Designing a nanobody against a sigma-70 region 2 domain

Our target is an RNA polymerase sigma-70 region 2 domain-containing protein from a termite gut metagenome, and this sequence may be just one domain of it: MNKPVEQNNIAKLIAEYQPRLKAFIRQRVSNKEDVEDILQDVFYQLIKAAENTLNPIEQVTAWLYKVTRNTTYQSWNNKT

Our starting binder is a nanobody of 119 residues: QVQLQESGGGLVQAGGSLRLSCAASGSISSLIRVGWYRQAPGKLRELVAAISSRGRTDYADSVKGRFTISRDNAKNTVYLQMNSLKAEDTAVYYCNAVEFRYSSLYRYWGQGTQVTVSS

Predicted starting complex, target first:
């Protein structure tokens, strides 16, 4: 059972997942600035979720990749 | 280190409008989140609105449809447009920013600006 994400461990999660999520985004997005913007937006959502005690993150790895896919897809739609 | 300066608070009648500004000493494009929190006497500080580097916005349910957060990267400033103000919006409003840098998460707070909504 995974523990809910806490405010005091968010920096460790970002440090651990940043290169992995960045690589995942780069497979789908070529513009370097867009990759960084998407990654920052994913971590924005992580901070928001960590502040939401009603719906704690149960499976942090799966959650991060799901959010990253969704944010990447949303970035595509917003460029039109 | 980022310094945040709020402005735009004051006294306003219910139904009125105010625009808060949060000026940052550095580029806001590198900040994961810039937002506004508020704290009324005897209550916990609560998130009001936040904006990401890409312009994703989030609002507290109590302010949706009335408040709009926006950013101006050229001026390194984030705004909170507050319309249809109610007495329950009375609080000290704080600008907050979050930065991930040097493998650490940094949180910056402004000193706060008072918003008072009279009947």
């Amino acid at each position: 059972m995974n523990k809910p994400v806490e405010q005091n461990n968010i920096a460790k999660l970002i440090a651990e997942y940043q290169p992995r999520l960045k690589a995942f985004i780069r497979q789908r997005v070529s513009n370097k600035e867009d990759v960084e913007d998407i990654l920052q937006d994913v971590f924005y959502q992580l901070i928001k979720a960590a502040e939401n005690t009603l719906n704690p993150i149960e499976q942090v790895t799966a959650w991060l990749y799901k959010v990253t896919r969704n944010t990447t897809y949303q970035s595509w739609n917003n460029k039109t | 280190q980022v310094q945040l300066q709020e402005s735009g608070g004051g006294l306003v009648q219910a139904g009125g409008s105010l625009r808060l500004s949060c000026a940052a000493s550095g580029s806001i494009s590198s900040l994961i989140r810039v937002g506004w929190y508020r704290q009324a006497p005897g209550k916990l500080r609560e998130l009001v609105a936040a904006i990401s580097s890409r312009g994703r916005t989030d609002y507290a349910d109590s302010v949706k449809g009335r408040f709009t957060i926006s950013r101006d990267n050229a001026k390194n400033t984030v705004y909170l447009q507050m319309n249809s103000l109610k007495a329950e919006d009375t609080a000290v409003y704080y600008c907050n920013a979050v930065e991930f840098r040097y493998s650490s998460l940094y949180r910056y707070w402004g000193q706060g600006t008072q918003v008072t909504v009279s009947s």

The site is helical. On the target, Ile10, Ala11, Ile14 and Ala15 form a nonpolar patch alongside Phe43, Tyr44 and Ile47. Asp37, Gln40 and Asp41 make one flank polar and acidic, while Lys48 and Glu51 sit on the other. The nanobody lays CDR3 over the patch, CDR1 across the middle, and CDR2 around target Tyr44 and the acidic flank.

Residues are numbered sequentially along each chain, with no antibody scheme. Every structure and binding effect I describe is computed rather than measured. Each candidate makes one substitution in the working design, the best one so far.

1. We begin with Ala50→Asp in CDR2, where the alanine rests against target Tyr44 and hydrogen-bonds to it through the backbone. The variant's predicted grip on the target is looser than before, so we keep alanine. No reliable pose emerges. Perhaps a carboxylate is hard to accommodate among the side chains that currently surround this position.

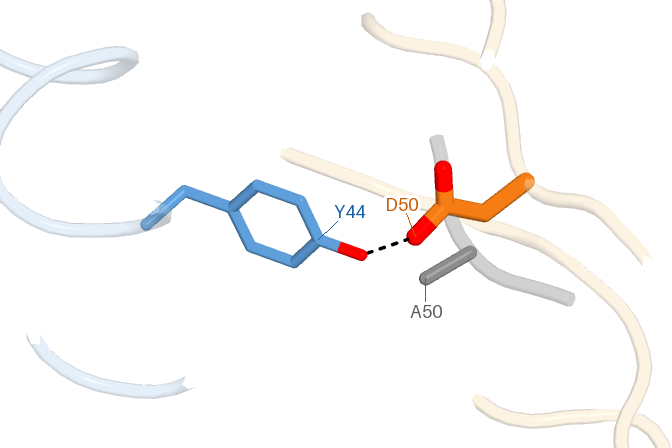
Ala50→Asp beside target Tyr44, with the old side chain in gray, the new one in orange and the target in blue. These views use one predicted model apiece and draw its polar contacts as dashes; only those that persist from model to model count as bonds in the text.

2. Leu31→Gln changes a CDR1 residue that only grazes target Gln40. Introducing it is predicted to lower binding sharply, and leucine stays. The complex cannot be placed with confidence, and so slight a contact doesn't explain the loss. The leucine may help hold its own loop in shape.

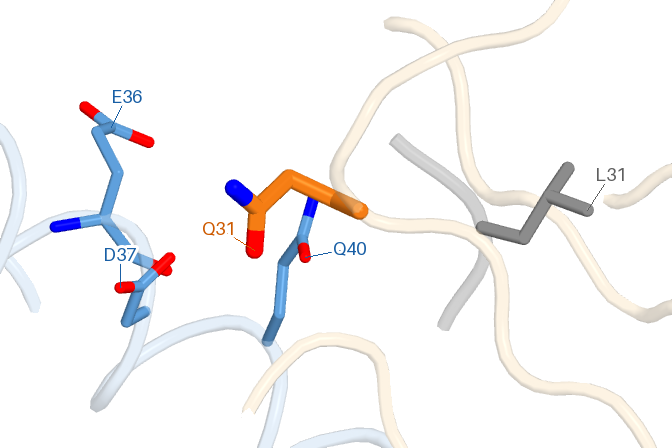
Leu31→Gln, laid onto the earlier design's pose, with target Glu36, Asp37 and Gln40.

3. Next door, Ile32→Gln replaces a side chain nestled against target Phe43, Tyr44 and Ile47. I'd call this a heavy loser for predicted binding, and we set it aside. There is no dependable structure to inspect, but a polar amide would probably give up its water here and get little back from those nonpolar surfaces.

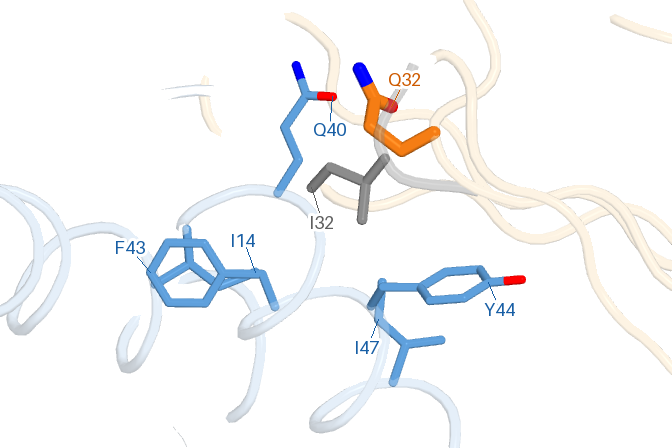
Ile32→Gln among target Ile14, Phe43, Tyr44 and Ile47.

4. In CDR3, Phe100→Tyr adds a hydroxyl to the ring lying on target Ala11, Ile14 and Ala15. The modelled grip is about as tight as before, so the working design is unchanged. Tyrosine packs against Ile14 alone, and binder Ser30 loses its backbone hydrogen bond to target Gln40. The patch seems to tolerate some variation in how it is covered.

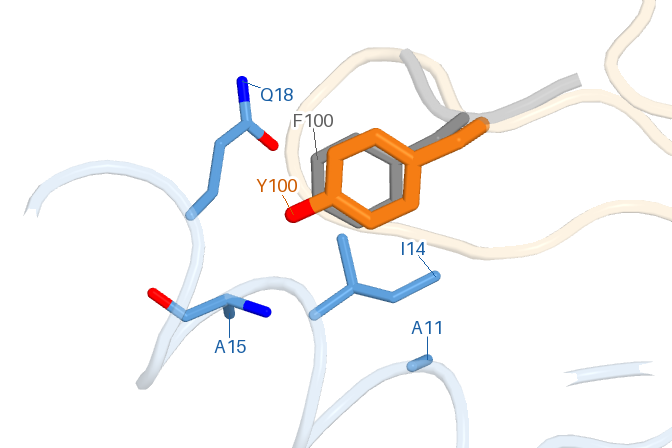
Phe100→Tyr with target Ala11, Ile14, Ala15 and Gln18.

5. Leu105→Asp, also in CDR3, replaces a leucine touching target Ile10 and Ala11. Introducing the aspartate is expected to lower binding greatly, so we keep leucine. The pose is uncertain, but the likely trouble is that a short, charged side chain cannot cover a hydrophobic surface as leucine does.

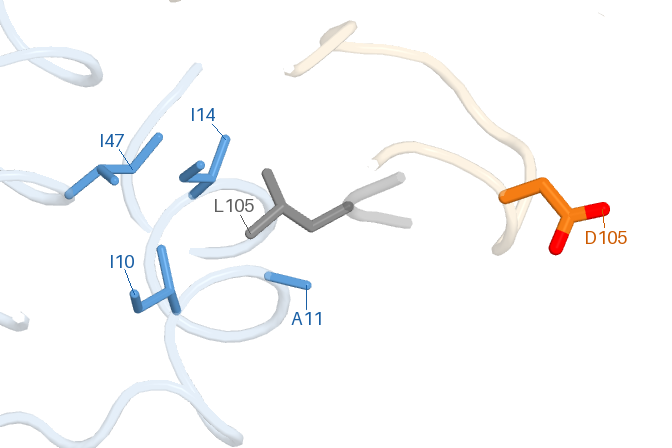
Leu105→Asp, laid onto the earlier design's pose, with target Ile10, Ala11, Ile14 and Ile47.

6. Arg56→Gly removes a CDR2 side chain that lies along target Asp41, Tyr44 and Gln45, forming a salt bridge with Asp41 and a hydrogen bond with Gln74. I'd call it a loser for computed binding, and arginine stays. We get no trustworthy pose, though glycine presumably supplies neither the reach nor the charge that those contacts need.

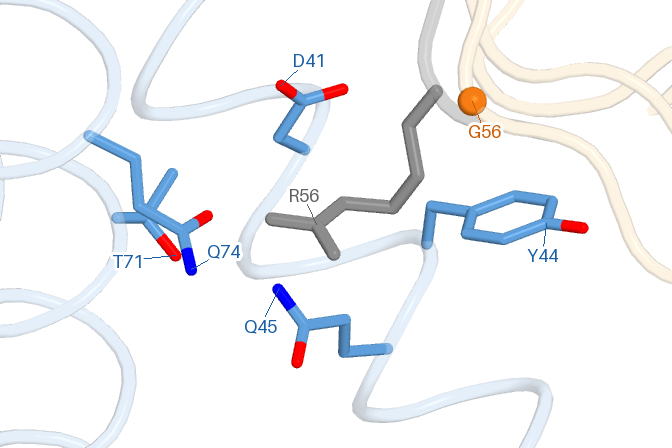
Arg56→Gly with target Asp41, Tyr44, Gln45 and Gln74.

7. Arg33→Ser shortens a CDR1 residue that leans on target Tyr44 and forms a salt bridge with Glu51. The variant's predicted grip is tighter than before, and it becomes the working design. Serine still touches Tyr44, and binder Arg54 gains a hydrogen bond to target Ser75. Along with the arginine's salt bridge, the binder loses Ser30's backbone bond to target Gln40 and Asp58's packing and salt bridge with target Lys48. These contacts don't readily explain a gain; a smaller residue may relieve crowding around Tyr44.

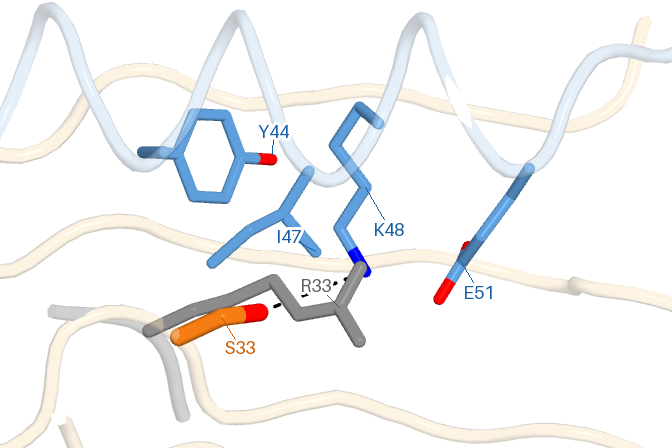
Arg33→Ser with target Tyr44, Ile47, Lys48 and Glu51.

8. Leu31→Asp alters a CDR1 residue whose backbone now hydrogen-bonds to target Gln40. Introducing it is predicted to lower binding steeply, so leucine remains. No clear pose results. Glutamine and aspartate fare similarly, which suggests that the loop depends on a hydrophobic side chain here, even one that has little to do with the target directly.

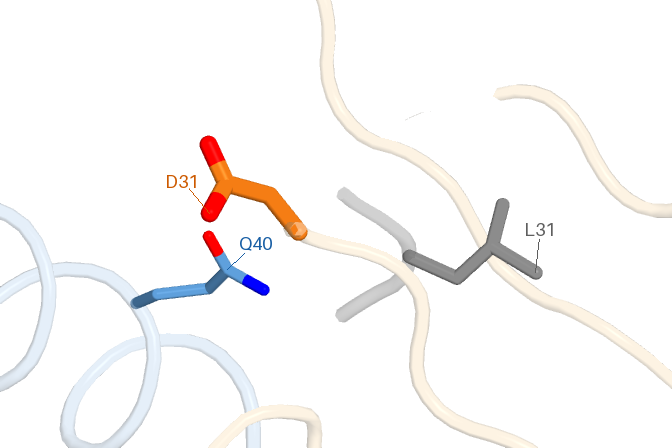
Leu31→Asp, laid onto the earlier design's pose, near target Gln40.

9. Ile32→Trp puts a large aromatic where CDR1 meets target Phe43, Tyr44 and Ile47. I'd call it a big loser for modelled binding, and we keep isoleucine. The binding geometry is unresolved. My reading is that being hydrophobic is not enough, and that this spot also selects for size and shape.

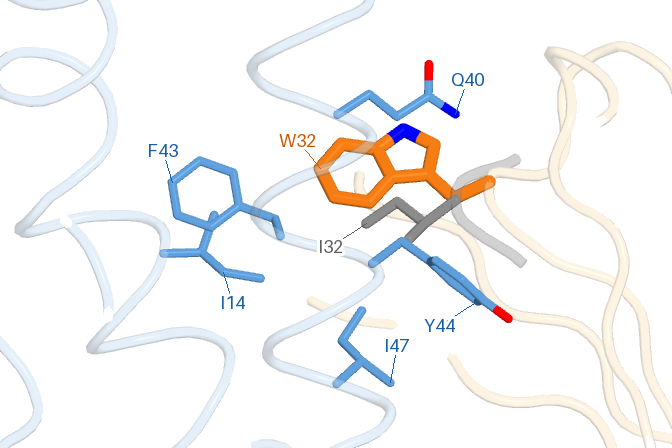
Ile32→Trp among target Ile14, Phe43, Tyr44 and Ile47.

10. Ser52→Asp changes a CDR2 serine that hydrogen-bonds to target Asp41 and sits against Tyr44. The predicted grip is far looser than before, so serine stays. Without a credible pose we can only infer the cause, but replacing a hydroxyl donor with a carboxylate would set one negative charge against another.

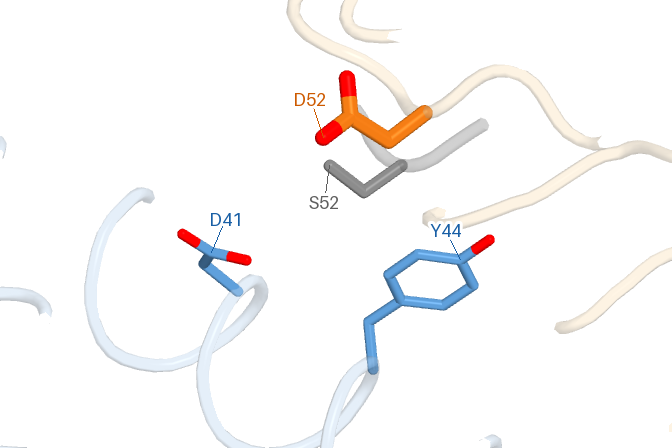
Ser52→Asp beside target Asp41 and Tyr44.

11. Ser30→Gly trims a CDR1 residue that just brushes target Gln40. Introducing it is expected to leave binding essentially intact, and we don't adopt it. Glycine brushes Gln40 in the same way, while Tyr37 in the binder's framework loses its hydrogen bond to target Glu51. Neither that bond nor the serine hydroxyl appears to matter much.

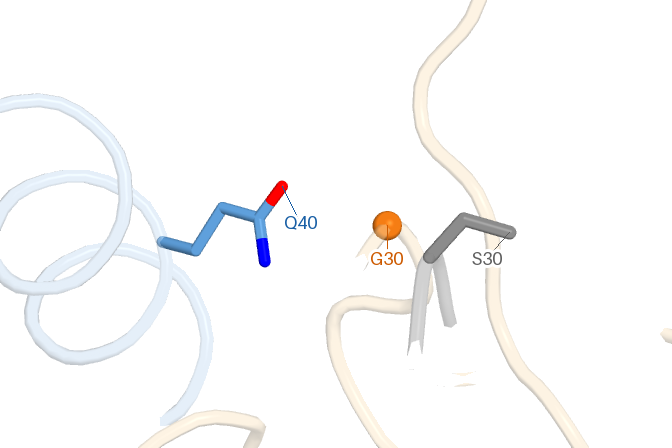
Ser30→Gly near target Gln40.

12. Arg56→Thr replaces the CDR2 arginine that still pairs with target Asp41, lies along Tyr44 and Gln45, and bonds to Gln74. I'd call it a severe loser for predicted binding, so we retain arginine. Threonine manages only a hydrogen bond to Asp41. Binder Asp58 regains its salt bridge to target Lys48, and binder Tyr37 lets go of target Glu51. As with glycine, the missing length and positive charge probably account for the loss.

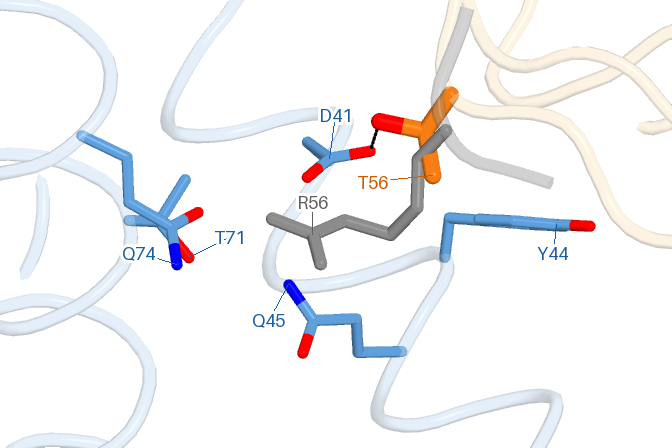
Arg56→Thr with target Asp41, Tyr44, Gln45 and Gln74.

13. Phe100→Leu exchanges the CDR3 ring on target Ala11, Ile14 and Ala15 for a branched aliphatic group. The computed grip is neither appreciably tighter nor looser, and phenylalanine stays. Leucine keeps the Ile14 contact. Elsewhere, binder Ser52 loses its bond to target Asp41, and binder Arg54 loses its packing on target Ile38 and its bond to Ser75. Covering Ile14 may be the main job here, with or without a ring.

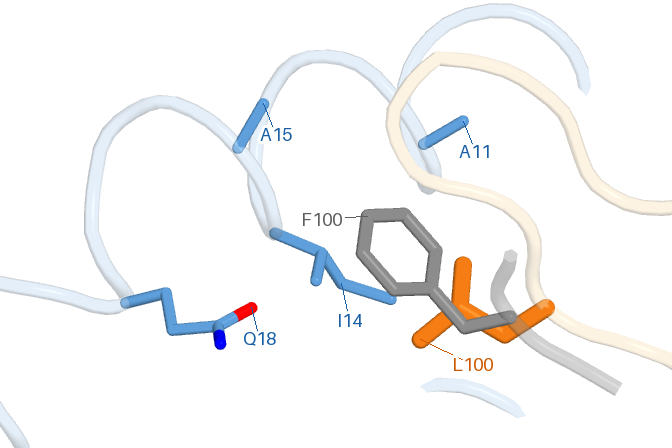
Phe100→Leu with target Ala11, Ile14, Ala15 and Gln18.

14. Ala50→Asp comes up again in CDR2, where alanine still touches target Tyr44 and bonds to it through the backbone. Introducing it is now predicted to raise binding, and it joins Ser33 in the working design. The aspartate packs against Tyr44, hydrogen-bonds to it and forms a salt bridge with target Lys48. Binder Asp58 now bonds to Tyr44 through its own backbone and touches Lys48, binder Ser53 switches from target Gln40 to the backbone of Asp37, and binder Tyr37 loses its bond to target Glu51. This candidate differs from the first only at position 33, so the benefit depends on that residue. Plausibly, removing the arginine leaves aspartate room to reach Lys48.

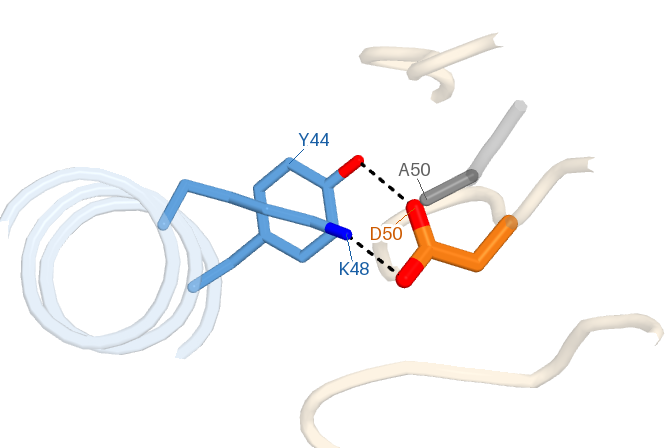
Ala50→Asp beside target Tyr44 and Lys48.

15. Val98→Asn changes a CDR3 residue that now only skims target Ile47. I'd call it a loser for modelled binding, and valine remains. Asparagine does pack against Ile47, but the binder loses hydrogen bonds from Ser52, Ser53 and Asp58 to target Asp41, Asp37 and Tyr44, respectively. A polar amide probably suits this nonpolar neighbor poorly and may shift how CDR2 sits.

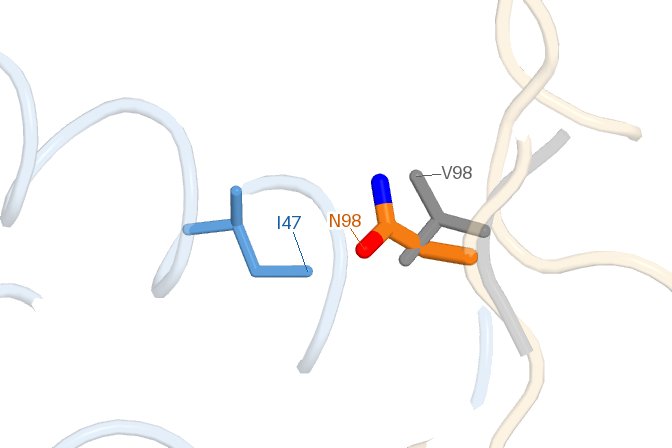
Val98→Asn near target Ile47.

16. Ile32→Trp returns on the present working design, with the CDR1 isoleucine still against target Phe43, Tyr44 and Ile47. The predicted grip is much looser than before, so isoleucine stays. This time we have a pose: tryptophan touches target Ile14 and Phe43 but leaves Tyr44 and Ile47. Binder Ser52, Ser53 and Arg54 also lose contacts, suggesting that the bulky ring disturbs the fit as far away as CDR2.

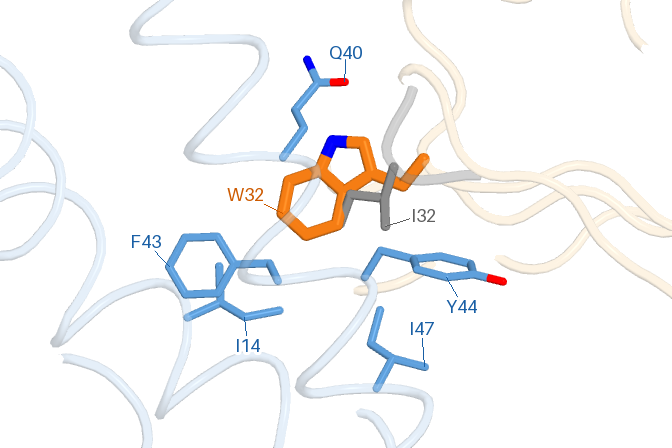
Ile32→Trp with target Ile14, Gln40, Phe43, Tyr44 and Ile47.

17. Arg54→Leu replaces a CDR2 arginine lying against target Asp37, Ile38, Asp41 and Ser75, with a hydrogen bond to that serine. Introducing leucine is predicted to raise binding, and we carry it forward. It gives up Ser75 but keeps the other packing, while binder Ser53 settles against target Asp37 and gains a bond to the backbone of Asp41. The arginine has no salt bridge by this stage, so a compact side chain that suits Ile38 may simply let the loop sit closer.

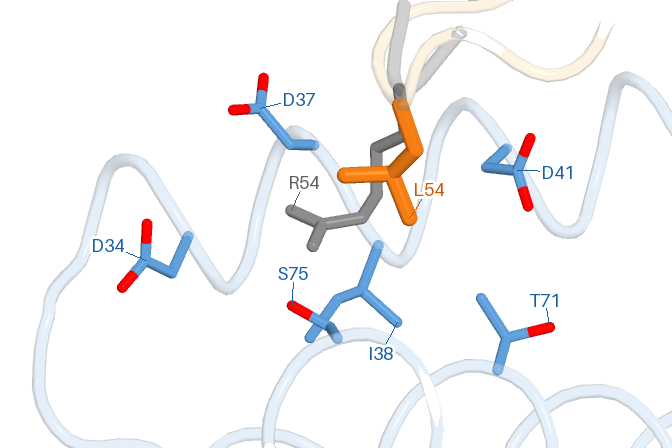
Arg54→Leu with target Asp37, Ile38, Asp41 and Ser75.

18. Phe100→Tyr is tried again, with the CDR3 ring now touching target Ala11, Ile14, Ala15 and Gln18. I'd call it neutral for predicted binding, and we keep phenylalanine. Tyrosine retains all but Gln18 and hydrogen-bonds to the backbone of Ala15, while binder Leu105 slips off target Ala11. The new bond may only offset the lost packing.

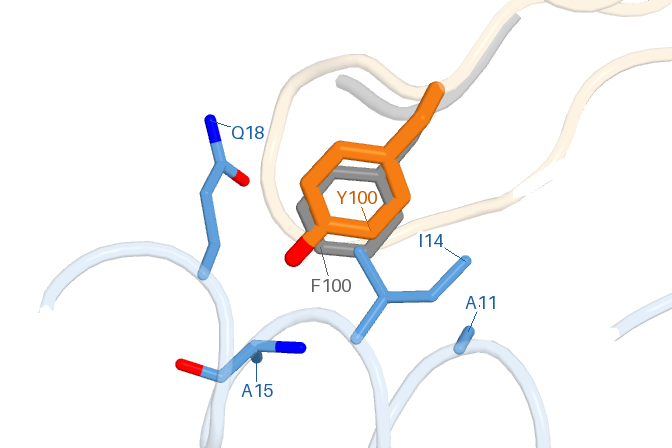
Phe100→Tyr beside target Ala11, Ile14, Ala15 and Gln18.

19. Ser53→Asp changes the CDR2 serine that rests on target Asp37 and bonds to the backbones of Asp37 and Asp41. The computed grip is looser than before, so serine stays. Aspartate finds a hydrogen bond to target Gln40, but it loses the backbone bonds and sits close to the negative charge of Asp37. Both effects probably count against it.

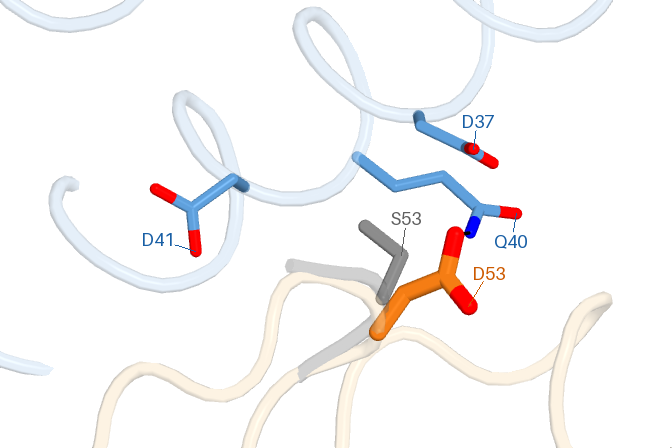
Ser53→Asp with target Asp37, Gln40 and Asp41.

The best design overall is candidate 17, which carries Arg33→Ser, Ala50→Asp and Arg54→Leu. It is predicted to bind far better than the starting nanobody, and its interface is modelled with confidence.

Here is its sequence: QVQLQESGGGLVQAGGSLRLSCAASGSISSLISVGWYRQAPGKLRELVADISSLGRTDYADSVKGRFTISRDNAKNTVYLQMNSLKAEDTAVYYCNAVEFRYSSLYRYWGQGTQVTVSS

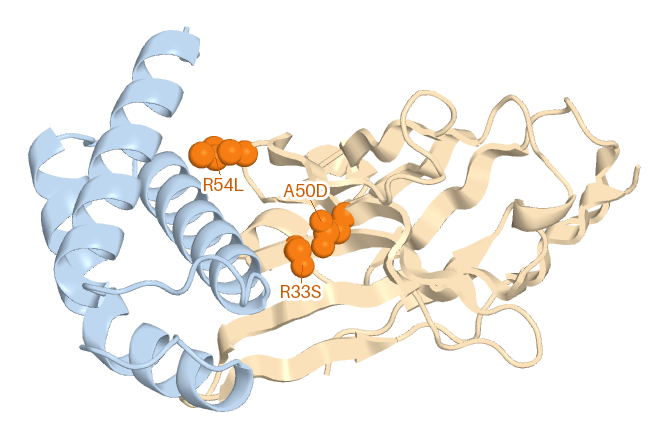
The whole final complex, with the target in pale blue, the binder in pale orange and the side chains that differ from the start as orange spheres.

So what does this target want from a binder? On its nonpolar face, the predictions favor hydrophobic side chains of the right size. Binder Ile32 fits target Phe43, Tyr44 and Ile47, while binder Leu105 and Phe100 cover the patch around target Ile14. Position 100 accepts tyrosine or leucine about equally well.

Around target Tyr44 and Lys48, they favor a small serine at binder position 33 together with aspartate at 50, a charge that helps with Ser33 and hurts with Arg33. On the acidic flank, they favor the binder's long, positive Arg56 reaching target Asp41, small hydrogen-bond donors at 52 and 53, and leucine at 54 against target Ile38.

The predictions argue against negative charge at binder positions 52 and 53, a short residue at 56, tryptophan at 32, and polar replacements at 31, 32, 98 or 105. They reward a close fit around target Tyr44, with charge placed where it has both a partner and the room to reach it.